# Designing a minibinder against a glycosyl hydrolase family 30 beta sandwich domain

A protein loop that mixes greasy side chains, charged groups and exposed backbone poses an awkward problem: a partner must cover the nonpolar surface without leaving the polar groups unsatisfied. Such a loop forms most of the site on this target, a glycosyl hydrolase family 30 beta sandwich domain-containing protein from Streptomycetaceae.

Target sequence: MARVAVPVTQSSRAGTTLPAATTGDATNNHSVANDGRVILMVKNTNASSTARSITFLLTATVDGLSVTSRVESIPAGETQLFGPFDPNTYGTTMSVDVAHAELVINAIRV

Starting binder, 86 residues: SNSSPFSSREFVAFMERVMRLLPRGPDEASDEEVVAAFKRELESSDSPAARFFRENGGFDQYPLEETAAQLRRLLRRAEERRREMQ

In silico complex, binder last:
Amino acid sequence: MARVAVPVTQSSRAGTTLPAATTGDATNNHSVANDGRVILMVKNTNASSTARSITFLLTATVDGLSVTSRVESIPAGETQLFGPFDPNTYGTTMSVDVAHAELVINAIRV
Amino acid sequence: SNSSPFSSREFVAFMERVMRLLPRGPDEASDEEVVAAFKRELESSDSPAARFFRENGGFDQYPLEETAAQLRRLLRRAEERRREMQ
């Protein structure tokens, strides 16, 4: 059972075409390569008024104890930008959980 | 592999400040008092630990009992670390 990788698109001065977003997989969830310069662009494609949650999982510990990760709620129809994510806090392969397939994700390295 | 976002000394200092907001100590404090002390310290501090917990921690998104239990574990761990540093 492996997380579905979200491809990372490098921005450029000349312009980089944004690829099709990765559809949220609420069963397997996601991973994102993370060097500390990655932003996630997440759209909730719900056509009505249902907010959907996304979680960026912490790998950091506090003196060996895990810390509860924050959950972010994205209102229907909104696109939100998240990050960047400190690799010492979120890991160099960041785990991302989505509540629903209506969340679609692009990862962009700046 | 897991890493710590701030030093052990910073961790102990932060949790000592939370402890000072609990006049009878964490074992005698209610869950509400423990969570309130932690939140009070978060609001009043710009230390590395305070910024980490504000920016990354989900402490305000979970039931009181779960949050207090995690905070009590952190308080106990900080006291153990303090004694080891003597």

Every structure and binding effect described here is computed, not measured.

The target loop runs from L58 to S69, leading into a strand that bears R70, V71 and E72, with the helical N88, T89 and Y90 completing the site. The binder meets it with helices 1, 3 and 4, its N-terminal loop and the loop after helix 3. Each variant is made from the best design so far and compared with it. Residues below belong to the binder unless marked as the target's.

Variant 1. G57→P + Q70→L is predicted to be severely damaging. Originally, the backbone of loop residue G57 hydrogen-bonds to target R70, and Q70 on helix 4 bonds to target S66 and T68. The variant cannot be placed reliably on the target. Proline may distort the loop, but its effect is inseparable from that of leucine.

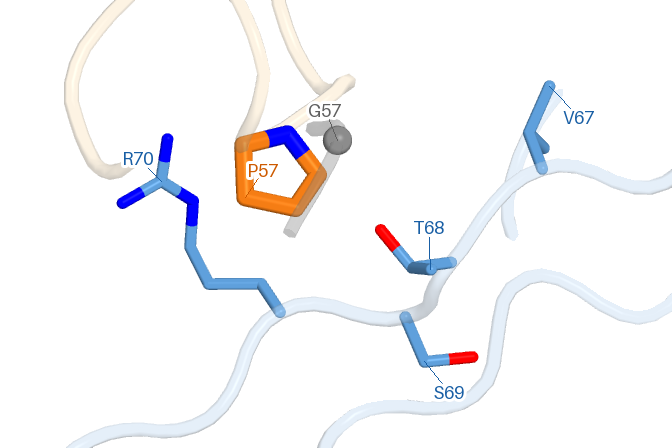
G57→P beside target V67, T68, S69 and R70, with the old side chain gray, the new one orange and target residues blue. Each close-up shows one of several predicted models, with close polar atoms joined by dashes; a bond that most other predictions lack is treated as absent in the text.

Variant 2. G57→Q + Q70→M is a predicted gain and is carried forward. Q57 lies against target V67 and T68, hydrogen-bonding to the threonine's backbone and side chain. M70 exchanges glutamine's hydrogen bonds for packing on the same pair, and L74 now reaches target V67. Together these contacts apparently outweigh the loss of F59's packing on target V67 and D60's salt bridge to target R70.

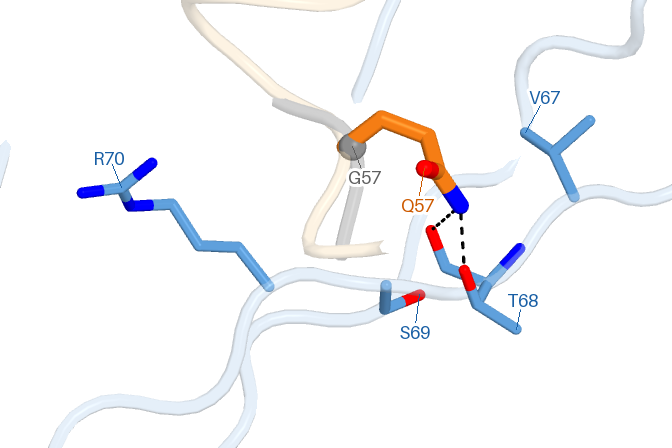
G57→Q beside target V67, T68, S69 and R70.

Variant 3. S4→L + R73→T is far inferior by the score. S4, in the N-terminal loop, only grazes target T61 and D63, as R73 on helix 4 does target L65. Such faint contacts do not explain why the variant has no dependable binding mode.

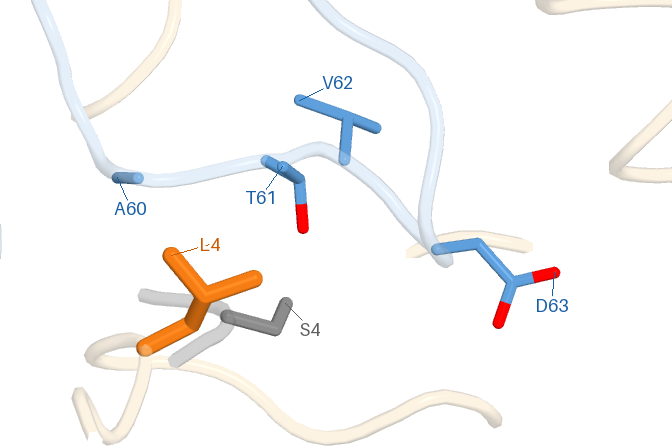
S4→L, overlaid on the earlier pose, near target A60 through D63.

Variant 4. P5→L + L74→V brings a large predicted loss. Loop residue P5 is peripheral, whereas L74 on helix 4 nestles among target V62, L65 and V67. Valine may be too short to fill this hydrophobic patch, although the modelled complex is too uncertain to show it.

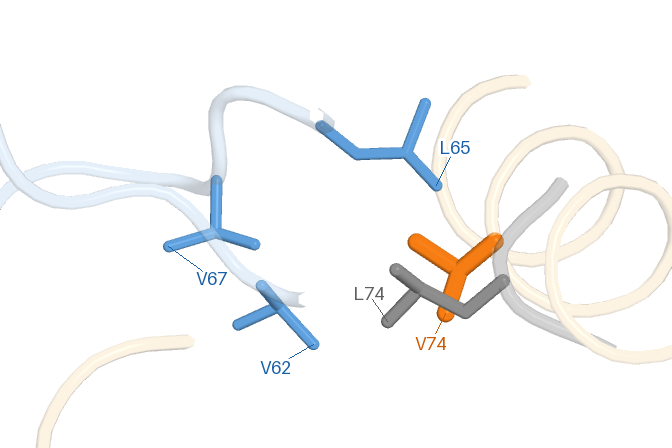
L74→V with target V62, L65 and V67.

Variant 5. N2→Q + G58→H is predicted to bind much more weakly. Near the N-terminus, Q2 loosens the contact N2 had with target T61. In the loop after helix 3, H58 leans on target R70, which glycine only skimmed. A bulky ring may sit poorly there, but the contacts give no clear cause.

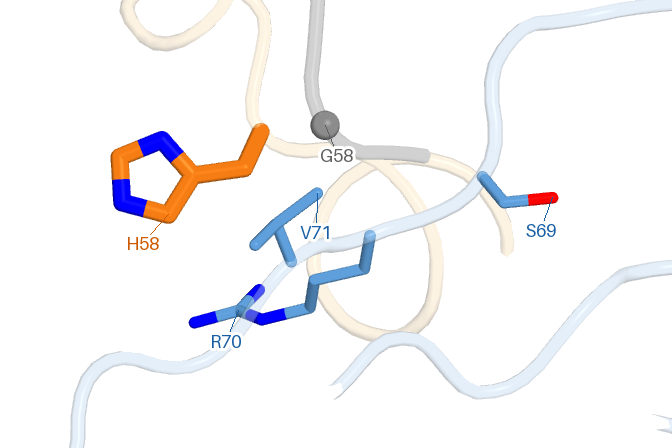
G58→H with target S69, R70 and V71.

Variant 6. Y62→N is predicted to be very harmful. This loop tyrosine covers target T68 and S69 and hydrogen-bonds to the serine's backbone, while asparagine hardly reaches either. Q57 also loses its packing, and Q61 its bond to target V71, suggesting that the ring supports the surrounding loop as well.

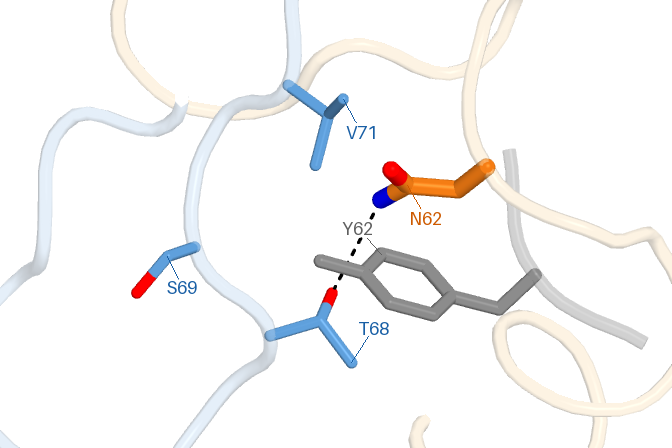
Y62→N with target T68, S69 and V71.

Variant 7. N2→Y + F59→L is inferior by the score. Tyrosine fails to keep asparagine's packing on target T61, loop residue 59 loses its faint touch on target T68, and S3 no longer bonds to the backbone of target N88. A less secure N-terminal loop is one possible cause.

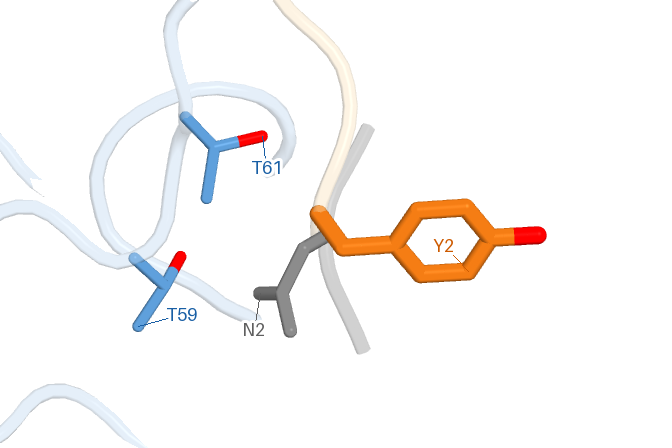
N2→Y near target T59 and T61.

Variant 8. F11→V + R81→M is predicted to be highly damaging. F11 on helix 1 rests on target V62 and D63, and R81 on helix 4 forms a salt bridge with that aspartate. With both ring and charge removed, no convincing complex emerges. Either loss could be responsible.

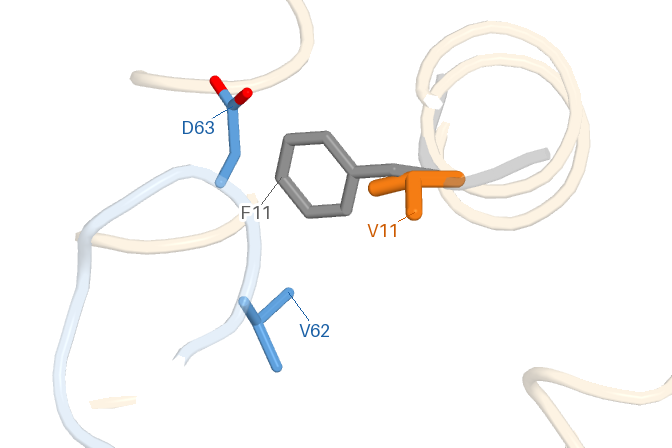
F11→V, overlaid on the earlier pose, with target V62 and D63.

Variant 9. Q61→N gives a predicted loss. Both amides, at this loop position, touch target V71 and hydrogen-bond to its backbone, so the contacts leave the result unexplained. Being one methylene shorter, asparagine may make the bond with poorer geometry.

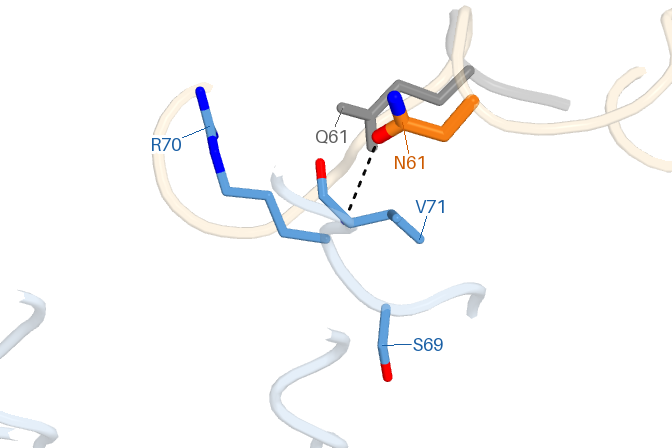
Q61→N with target S69, R70 and V71.

Variant 10. S3→N + G58→N is predicted to be advantageous and becomes the best design so far. N3 keeps serine's bonds to the backbone of target T61 and N88 and adds packing on target A60. N58 hydrogen-bonds to target E72 and the backbone of target V71, while Q61 gives up its bond there and Y62 settles against the valine. A small amide, able to donate and accept hydrogen bonds, plausibly suits this strand, though the two replacements share the credit.

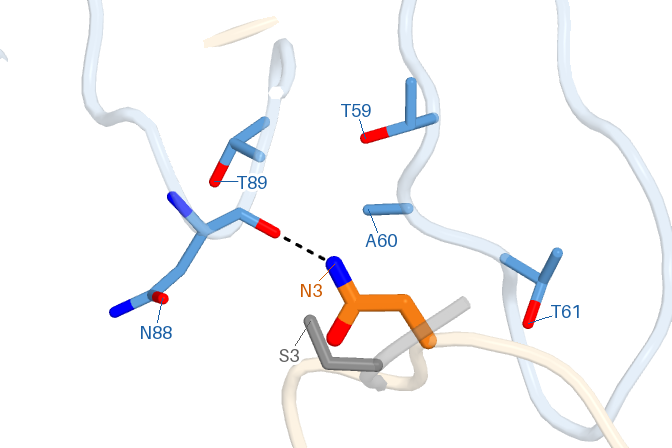
S3→N with target T59, A60, T61, N88 and T89.

Variant 11. R81→K is predicted to bind more weakly. The salt bridge to target D63 survives, so charge alone seems insufficient. Arginine's longer reach and flat guanidinium group may engage the carboxylate better than lysine's amine.

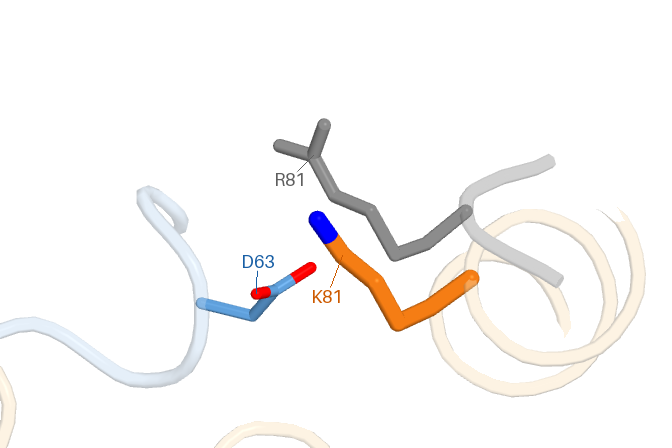
R81→K opposite target D63.

Variant 12. N3→E + F11→I is predicted to be harmful. E3 loses the packing on target A60 and the bonds to target T61 and N88. I11 still meets target V62 but no longer target D63. Both replacements thin the interface, and either may account for the result.

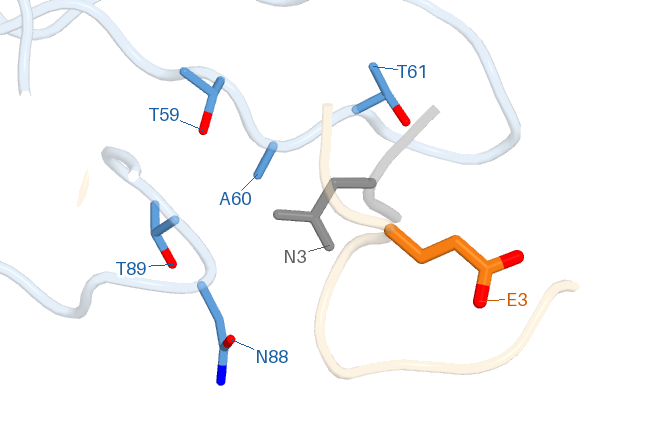
N3→E with target T59, A60, T61, N88 and T89.

Variant 13. M70→H + R81→E produces a large predicted loss. A polar ring replaces the methionine covering target V67 and T68, and a negative charge replaces the partner of target D63. Poorer packing and repulsion are reasonable suspects, but there is no trustworthy pose in which to check them.

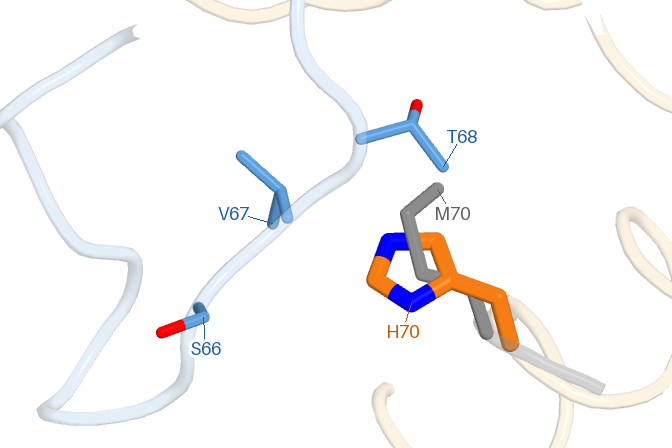
M70→H, overlaid on the earlier pose, with target S66, V67 and T68.

Variant 14. F52→W is predicted to bind more tightly and is kept. On helix 3, phenylalanine rests against target A60, whereas tryptophan spans target L58, V62, V67 and T89 and hydrogen-bonds to the threonine. The indole, a broad ring system with an NH donor, seems well matched to a nonpolar surface edged by a hydroxyl.

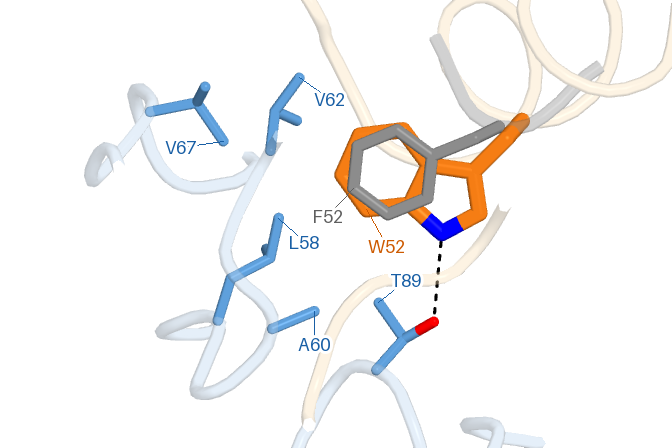
F52→W with target L58, A60, V62, V67 and T89.

Variant 15. F53→Y + F59→I is greatly inferior by the score. F53 on helix 3 presses on target V62, while F59 only brushes target T68. The variant's placement is uncertain. Burying a hydroxyl against valine could be costly, or isoleucine could disturb the binder's own loop.

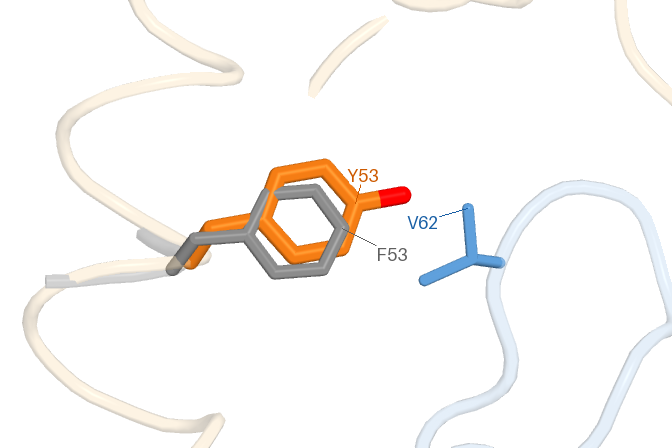
F53→Y, overlaid on the earlier pose, with target V62.

Variant 16. E55→M is predicted to be tolerated, with essentially no change, and is not carried forward. This helix 3 position bonds to target R70 through its backbone both before and after, which probably explains why the replacement matters so little.

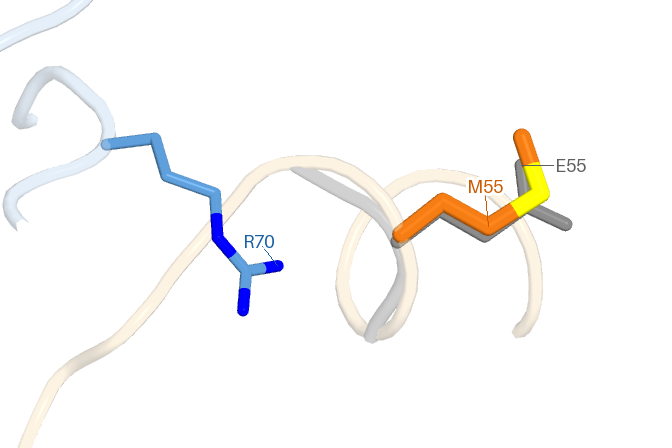
E55→M beside target R70.

Variant 17. R73→A + R77→V is predicted to be strongly harmful. On helix 4, position 73 remains marginal. V77 retains packing on target D63 and L65 but cannot make arginine's hydrogen bond to the aspartate's backbone. Q57 and N58 also lose contacts with target R70, so the damage may extend beyond that missing bond.

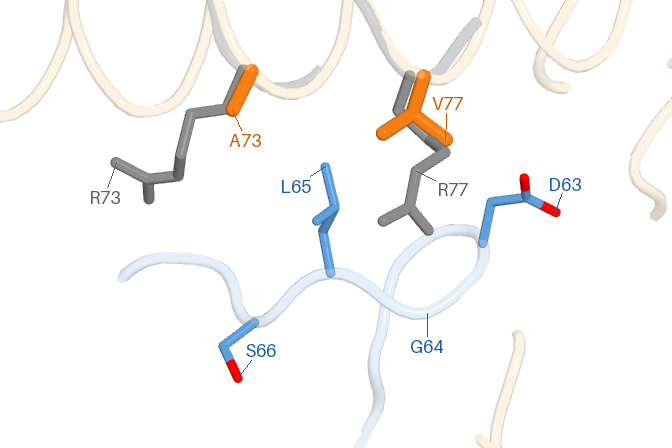
R77→V and R73→A with target D63, G64, L65 and S66.

The best design overall is variant 14, which carries S3→N + F52→W + G57→Q + G58→N + Q70→M. It is far superior to the start by the score, and its interface is predicted with confidence.

Final sequence: SNNSPFSSREFVAFMERVMRLLPRGPDEASDEEVVAAFKRELESSDSPAARWFRENQNFDQYPLEETAAMLRRLLRRAEERRREMQ

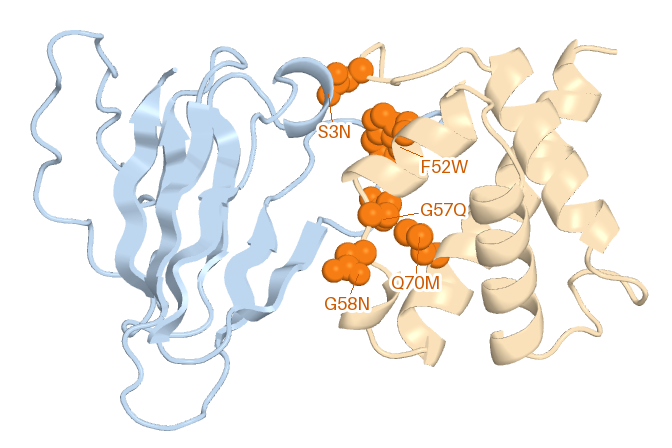
The final complex, with the target pale blue, the binder pale orange and side chains that differ from the start as orange spheres.

The predictions favor a binder that covers target V62, L65 and V67 with large hydrophobic side chains. Tryptophan at 52 has the clearest individual support, and F6, F11, F53, M70 and L74 complete the cover. Around it they favor amides that bond to exposed target backbone, namely N3, Q57 and N58, although each arrived with a second replacement. Single replacements support tyrosine at 62 and glutamine at 61 over asparagine. Target D63 appears best served by arginines, R77 for its backbone and R81 for its charge.

The same predictions argue against even lysine at 81. Less certainly, because the evidence comes from pairs, they discourage shrinking F11, L74 or R77, removing the positive charge at 81, and introducing glutamate at 3, tyrosine at 53, proline at 57 or histidine at 58 or 70.